Designing a minibinder against UreF

The surface this binder covers on urease accessory protein UreF, from Campylobacterales, is a patch of helices and neighbouring loops, where aromatic and small nonpolar side chains mix with polar and charged ones. All the structures and outcomes here come from prediction, and none from experiment.

The target sequence: MNFLLLQINDALFPIGNYTHSFGLESYVQLGRIKNKYEARDYLKAYLHTQVLYTDLLAIKLIIESHCLEEILEIESIIAAASVARQIRSAIQKLGARFIKTIDAMKLKESALFQSYTQASVYHIYAVAYGVFCTSYQLNDEECIKQYLYAQASHTLTNCVKLIPLAQSDGQEILASLHEELHILYQELKNLTKQDLCNNAIASEIKAMQHQYLPTRLYMS

The starting binder, 68 residues long: MTAKEKFEKKAREYAIEYKEQGLLNGANDFNAVFAAALDFKEKYPDLFKNFKDFIDLVRRMMKVVKEL

The two are predicted to dock like this:
């Protein structure tokens, strides 16, 4: 167990609400997530799509490369894939807060982390996190799994506040997702750079579409 | 147009509509896509036998939205 890794993923680590709460309040207010079952479905879909193919894959690729030029390329791909400028700006602010908080911790300097913070244009949070993890030689599986759990926990905490849910409902949902989080990690191991920001599993979708669609939707 | 192409066209129409309505446009594409996928499932429930089918729809719609 690495205490540094625990500290940076802790709910009290002062980077603000980075789990994309932008729009979640409006989405809950429109009645699209009304109970604990729908909150769990929302969280599962979020983790299996956005988090897996953007955040987790970026972290994996960054750790595997341990190379500034590749890190900056990955960051630029994510920045370009972020459709709304407001969302990109928010993710950059979270990354800047992460970097600032790390600097305040007065850790032994790392050349890679320092080079990244000086060269990066975007400071995207998931990228800064991955760079920190590989710069301080933290275990890659633990880095990814703790990031994933923090994303799940933080998103769910927002659901508890906004819907609202009972605190015990939140804990029940988190406990029910432990197996799913392991499955997500195993899925990540099969992804490559070509999958970055690509949220489709083409072969499974083709099989599903064949099985369910031709006769019903198109009245063929 | 193949049945696969008709499915993709309808899924794309839902994703675009929700993104363009601006209701979730300031947050992230996932929220717009999730809303679109819920409406798609409500209108075509027989197409979904389990939650994995729903996740696969969301994944497809996310790809469409990122191409916009």
């Amino acid at each position: 167990m690495n205490f540094l890794l625990l500290q940076i993923n802790d709910a009290l680590f002062p980077i603000g609400n980075y789990t994309h709460s932008f729009g979640l309040e409006s989405y809950v207010q429109l009645g699209r997530i009304k109970n604990k079952y729908e909150a769990r479905d929302y969280l599962k879909a979020y983790l299996h799509t956005q988090v897996l193919y953007t955040d987790l894959l970026a972290i994996k690729l960054i750790i595997e490369s341990h190379c500034l030029e590749e890190i900056l390329e990955i960051e630029s791909i994510i920045a370009a894939a972020s459709v709304a400028r407001q969302i990109r700006s928010a993710i950059q602010k979270l990354g800047a807060r992460f970097i600032k908080t790390i600097d305040a911790m007065k850790l032994k300097e790392s050349a890679l982390f320092q080079s990244y913070t000086q060269a990066s244009v975007y400071h995207i949070y998931a990228v800064a996190y991955g760079v920190f993890c590989t710069s301080y030689q933290l275990n890659d599986e633990e880095c990814i799994k703790q990031y994933l759990y923090a994303q799940a926990s933080h998103t769910l905490t927002n659901c508890v506040k906004l819907i609202p849910l009972a605190q015990s409902d939140g804990q029940e949902i988190l406990a029910s997702l432990h197996e799913e989080l392991h499955i997500l990690y195993q899925e990540l191991k099969n992804l490559t750079k070509q999958d970055l920001c690509n949220n489709a599993i083409a072969s499974e979708i083709k099989a599903m579409q064949h099985q369910y669609l031709p006769t019903r939707l198109y009245m063929s | 147009m193949t049945a696969k192409e008709k499915f993709e066209k309808k899924a794309r129409e839902y994703a675009i509509e929700y993104k363009e309505q601006g209701l979730l446009n300031g947050a992230n594409d996932f929220n717009a896509v999730f809303a679109a996928a819920l409406d798609f499932k409500e209108k075509y429930p027989d197409l979904f036998k389990n939650f994995k089918d729903f996740i696969d729809l969301v994944r497809r719609m996310m790809k469409v939205v990122k191409e916009l």

The binder meets the target mainly through its second and third helices. Each mutant is made from the current lead, at first the starting binder, and compared with it.

1. Would you expect E8M, F30W, K49R and K63E to destabilise the complex? Yes, it is predicted to be greatly destabilised, and no reliable pose emerges. Binder Phe30, on helix 2, rests against target Tyr42, Ala45 and Tyr46, while the other mutated positions make little or no contact. Tryptophan may be too bulky for that spot, though the other mutations could share the blame.

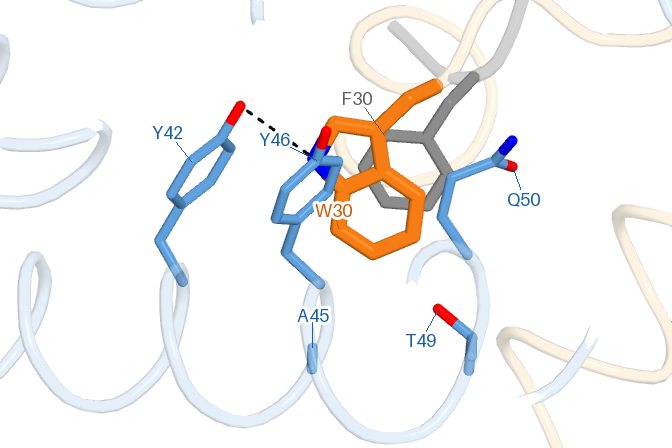
F30W near target Tyr42, Ala45 and Tyr46, with the old side chain gray, the new one orange and target residues blue. These views use one predicted model apiece and draw its polar contacts as dashes; some don't hold up in repeat predictions, and the text doesn't count them.

2. What is the expected affinity change with A3P, A27I, L38F and I55S? A large decrease, with no trustworthy binding mode. In the lead, binder Leu38 leans on target Arg32 and binder Ile55 on target His48, while the binder's loop residue Ala27 grazes target Phe22 and Ile87. Enlarging the side chains at 27 and 38 while shrinking the one at 55 may spoil the fit.

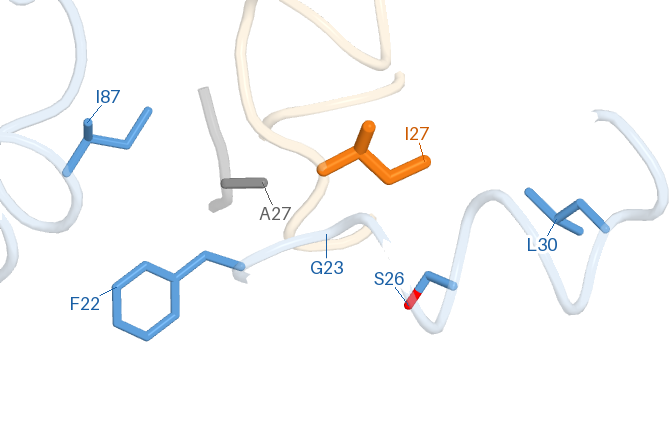
A27I, laid onto the earlier design's pose, near target Phe22, Gly23 and Ile87.

3. Do A32S and A35G help or hurt? They are predicted to help greatly, and this mutant becomes the current lead. Binder Ala35 touched target Tyr27 and hydrogen-bonded through its backbone to target Arg32; with glycine, the backbone bonds to Tyr27 instead. The binder shifts, its Phe30 gaining a backbone hydrogen bond to target Gln50 and its Phe34 trading target Asp41 and Ala45 for Ile33. Position 32 has no steady contact before or after, so losing the methyl at 35 may be what lets helix 2 settle, although neither mutation is tested alone.

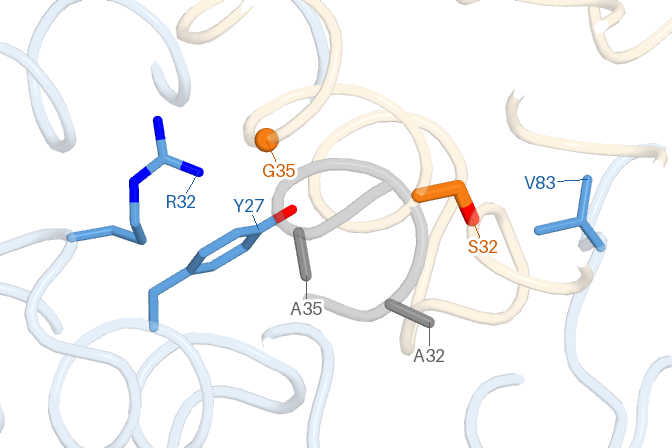
A35G and A32S with target Tyr27, Arg32 and Val83.

4. Is the mutant with G26A, G35D, L38V and F54V better, worse or the same as the current lead? Far worse, by prediction, and its placement is uncertain. Aspartate puts bulk and charge where the binder's backbone approaches target Tyr27. The valines shrink side chains that reached target Arg32 and Ala45. Crowding in one place and gaps in others could explain the loss.

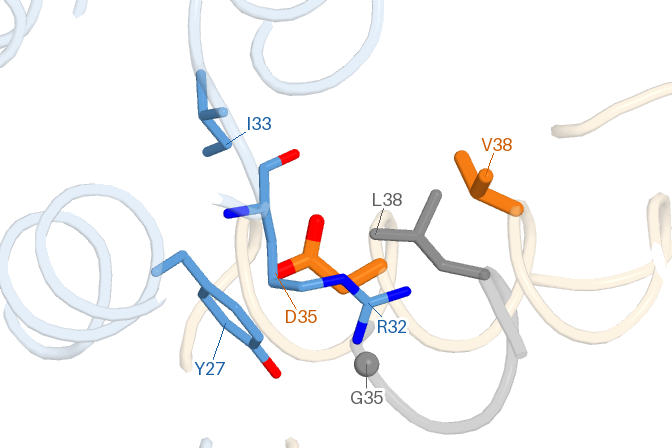
G35D and L38V, laid onto the earlier design's pose, near target Tyr27, Arg32 and Ile33.

5. Are G26Y, N28L, R59V and M62Q harmful or helpful to the complex? Very harmful, as modelled. The binder's new Tyr26 reaches target Val83, Gln211 and Tyr212, but its Leu28 and Gln62 make only glancing contacts where the old residues lay against target Gln50. Binder Arg59 hydrogen-bonded to target Tyr53 and Asn198, which a valine side chain cannot do. In the shifted pose, binder Phe30 also loses its bond to Gln50. The new contacts at the edge apparently cannot repay these losses.

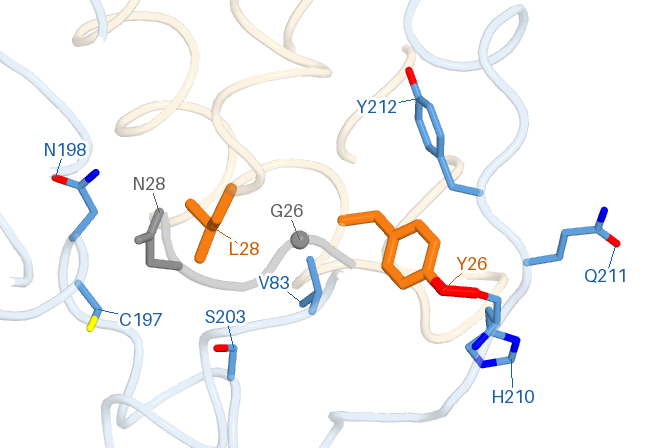
N28L and G26Y, with the old binder laid onto the new pose, near target Val83, Asn198, Gln211 and Tyr212.

6. Would you expect A15I, L23K, N31H and K66R to destabilise the complex? No, it is likely stabilised, and this mutant takes over as the current lead. As the pose shifts, binder His31 keeps asparagine's hydrogen bonds to target Tyr27 and Tyr42, gives up the one to Phe22, and lays its ring against Tyr42. Binder Arg66 keeps lysine's bond to the backbone of target Cys197, adds one to that of Asn198, and touches Ala200. Positions 15 and 23 stay off the interface. A polar ring among tyrosines and an extra donor beside loop carbonyls are both plausible contributors.

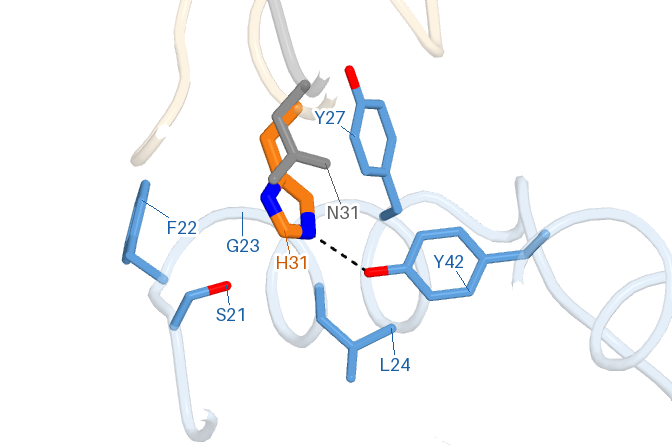
N31H with target Phe22, Gly23, Tyr27 and Tyr42.

7. What is the expected affinity change with G26E, N28L, F30E and L68F? A steep decrease, with no dependable pose. Binder Asn28 lay against target Gln50, and positions 26 and 68 made little or no contact. The likeliest problem is glutamate at 30, which puts a charge where a ring nestled among target Tyr42, Ala45 and Tyr46. Burying an unpaired charge is usually costly.

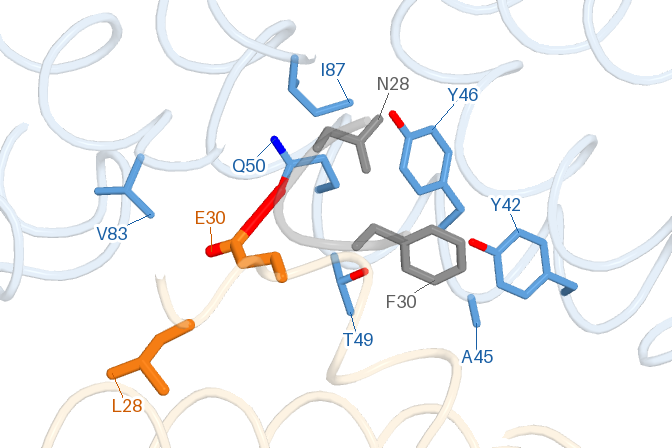
F30E and N28L near target Tyr42, Ala45, Tyr46 and Gln50.

8. Do R12K, A27F, F30Q and F34Y help or hurt? They are predicted to hurt badly. Binder Phe27 gains contact with target Phe22, Gly23 and Ile87, and the binder's new Tyr34 hydrogen-bonds to the backbone of target Tyr42. But binder Gln30 only brushes target Gln50 and Ser82, abandoning the surface that phenylalanine covered. That loss may outweigh the gains.

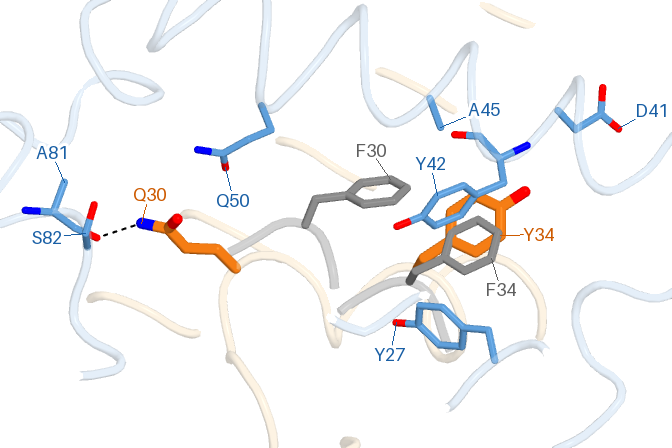
F34Y and F30Q with target Tyr27, Tyr42, Ala45, Gln50 and Ser82.

9. Is the mutant with F30Q, I55V, M62Y and L68G better, worse or the same? Much worse in the prediction, which cannot place it with confidence. The ring at binder position 30 is again removed. Valine also shortens the side chain facing target His48, and a rigid tyrosine replaces the flexible methionine lying against target Thr49 and Gln50. Both contacting helices are disturbed, so the cause cannot be pinned down.

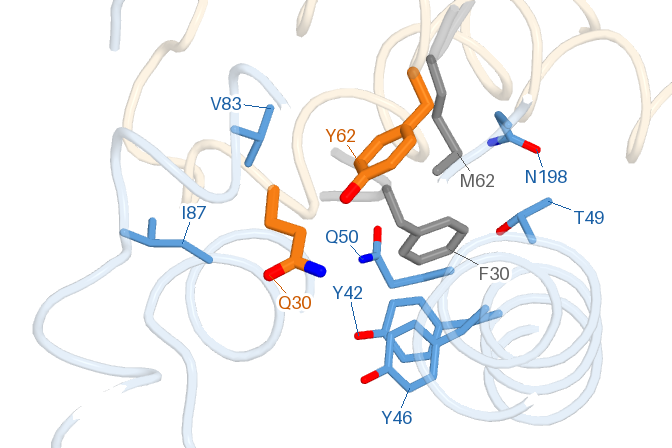
F30Q and M62Y, laid onto the earlier design's pose, near target Tyr42, Tyr46, Thr49 and Gln50.

10. Are A27G, F30K, L38I and R66L harmful or helpful? They are predicted to be severely harmful, leaving the pose unresolved. Leucine at 66 cannot supply arginine's hydrogen bonds to the backbone of target Cys197 and Asn198, and isoleucine changes the shape facing target Arg32. With lysine at binder position 30 faring as poorly as glutamate, that site seems to prefer a nonpolar ring to either charge, though each comes with other mutations.

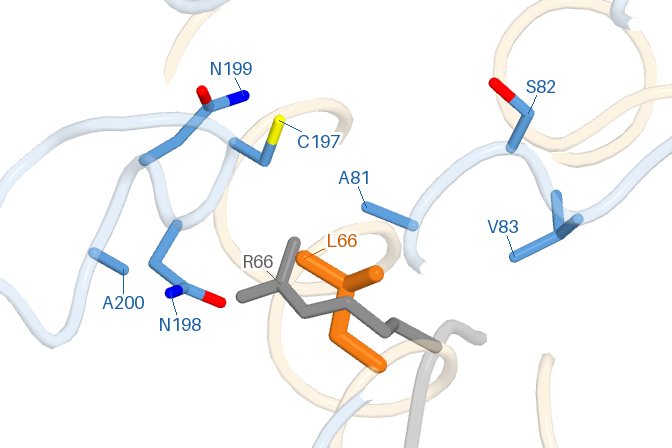
R66L near target Cys197, Asn198 and Ala200.

11. Would you expect L38K and K63Y to destabilise the complex? No, its stability likely stays about the same, and the current lead is kept. Binder Lys38 hydrogen-bonds to the backbone of target Arg32 but brings two positive charges close together. In the shifted pose, binder Tyr63 exchanges lysine's contacts with target Asn198 and Asn199 for nonpolar ones with Ile201, Ala202 and Ile205. Gains and losses may simply cancel.

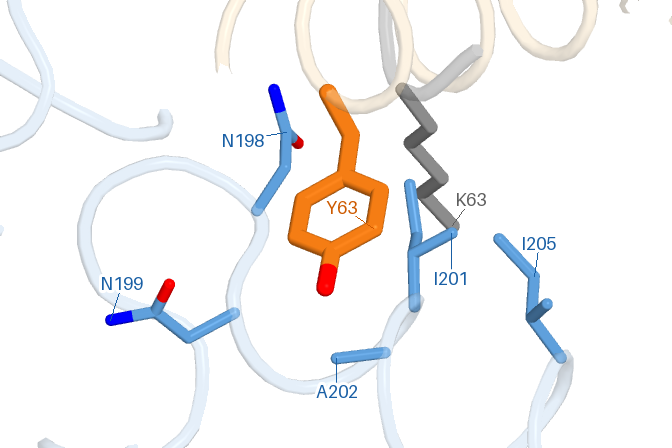
K63Y with target Asn198, Asn199, Ile201, Ala202 and Ile205.

12. What is the expected affinity change with S32D, I55S, K63Y and R66Q? A large decrease. The pose moves, and this time binder Tyr63 reaches only target Ala200. Binder Gln66 still bonds to the target's loop backbone, Ser55 still meets target His48, and Asp32 barely reaches target Tyr27. Binder Phe30 loses its hydrogen bond to target Gln50, while binder Lys41 gains a salt bridge to target Asp41. These exchanges do not clearly explain so large a drop.

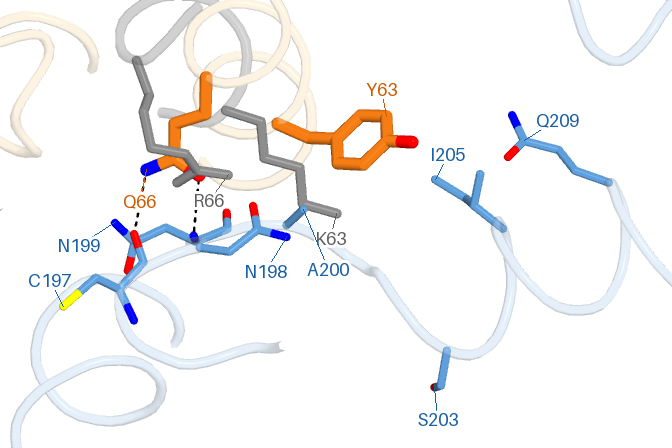
R66Q and K63Y with target Cys197, Asn198, Asn199 and Ala200.

13. Do R12Q, F34W, L38Y and I55T help or hurt? They hurt, according to the prediction. Binder Trp34 keeps phenylalanine's contacts and adds target Arg32, which binder Tyr38 also touches. Binder Thr55 meets target Ala45 and Thr49 as well as His48. Yet the binder shifts, and its His31 no longer rests against target Gly23 and Tyr27. The larger rings may be nudging helix 2 out of its seat.

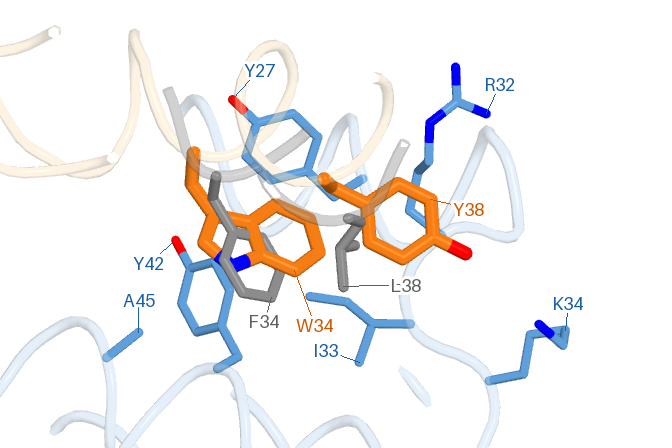
F34W and L38Y with target Tyr27, Arg32, Ile33 and Tyr42.

14. Is the mutant with N25P, A27G, R60Q and M61F better, worse or the same? It is predicted to be better, and becomes the current lead. Binder Gly27 merely grazes target Val83, and the other new residues make no steady contact. As the pose shifts, binder Lys63 and Arg66 even lose hydrogen bonds to target Asn199 and Asn198, respectively. The contacts do not explain the gain, which might come from the binder's loop shape or internal packing. A27G also appears in mutant 10, a reminder that a group's outcome need not describe each member.

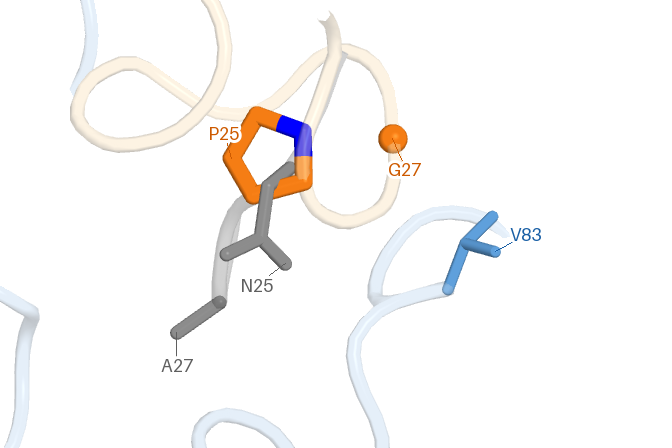
A27G and N25P, with the old binder laid onto the new pose, near target Val83.

15. Are G27A, L38M, K63E and E67L harmful or helpful? Harmful, as computed. Binder Ala27 gains contact with target Ala84, Met38 reaches target Tyr27 as well as Arg32, and Leu67 meets target Ala200. Binder Glu63, however, only skims target Asn198, where lysine rested. That weakened contact or the loss of the loop glycine may matter, but the added contacts evidently do not ensure stronger predicted binding.

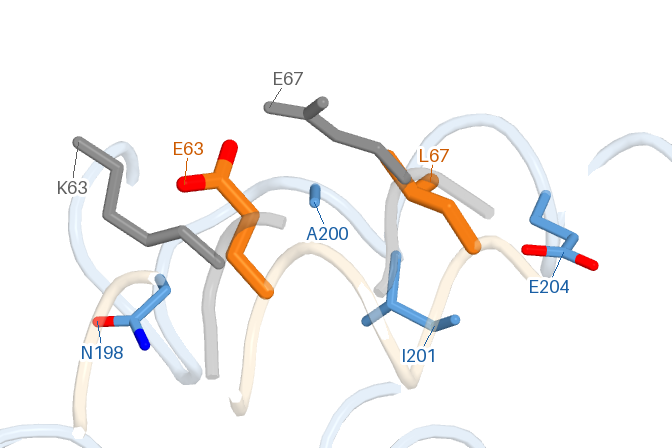
K63E and E67L with target Asn198, Ala200 and Ile201.

The best design overall is mutant 14, predicted to bind far better than the start and with a confidently modelled interface. It carries A15I, L23K, N25P, A27G, N31H, A32S, A35G, R60Q, M61F and K66R.

Its sequence: MTAKEKFEKKAREYIIEYKEQGKLPGGNDFHSVFGAALDFKEKYPDLFKNFKDFIDLVRQFMKVVREL

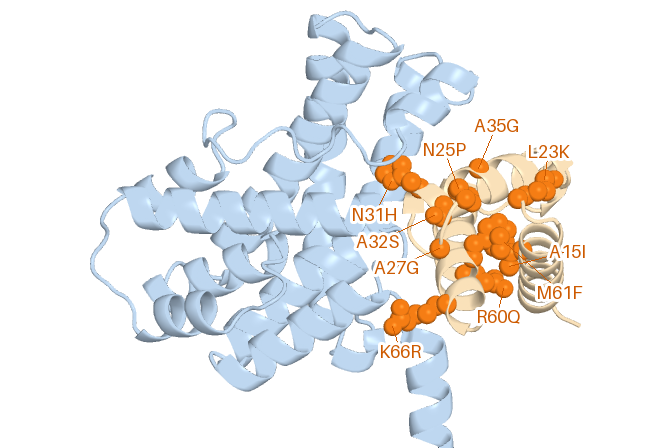
The final complex, with the target pale blue, the binder pale orange and the side chains that differ from the start as orange spheres.

What does this target want from a binder? On helix 2, the predictions favor phenylalanine at 30 against target Tyr42, Ala45 and Tyr46, a hydrogen-bonding ring such as histidine at 31, and phenylalanine at 34 against target Tyr27, Ile33 and Tyr42. They favor glycine at 35, whose backbone bonds to target Tyr27. Target Arg32 is met by leucine at 38 and a salt bridge from aspartate at 39, though lysine at 38 is tolerated alongside K63Y.

On helix 3, the favored design lays nonpolar Phe51, Phe54, Ile55, Val58 and Met62 along the target helix from Asp41 to Gln50. The binder's Arg59 bonds to the backbone of target His48 and pairs with target Glu187. Long, basic side chains remain at 63 and 66, although their contacts vary with the pose.

The predictions discourage replacing the binder's Phe30, shrinking its Ile55, removing its Arg59, or adding bulk at 27, 34 and 35. Each warning rests on mutations made in groups, and the most consistent evidence is for keeping phenylalanine at 30.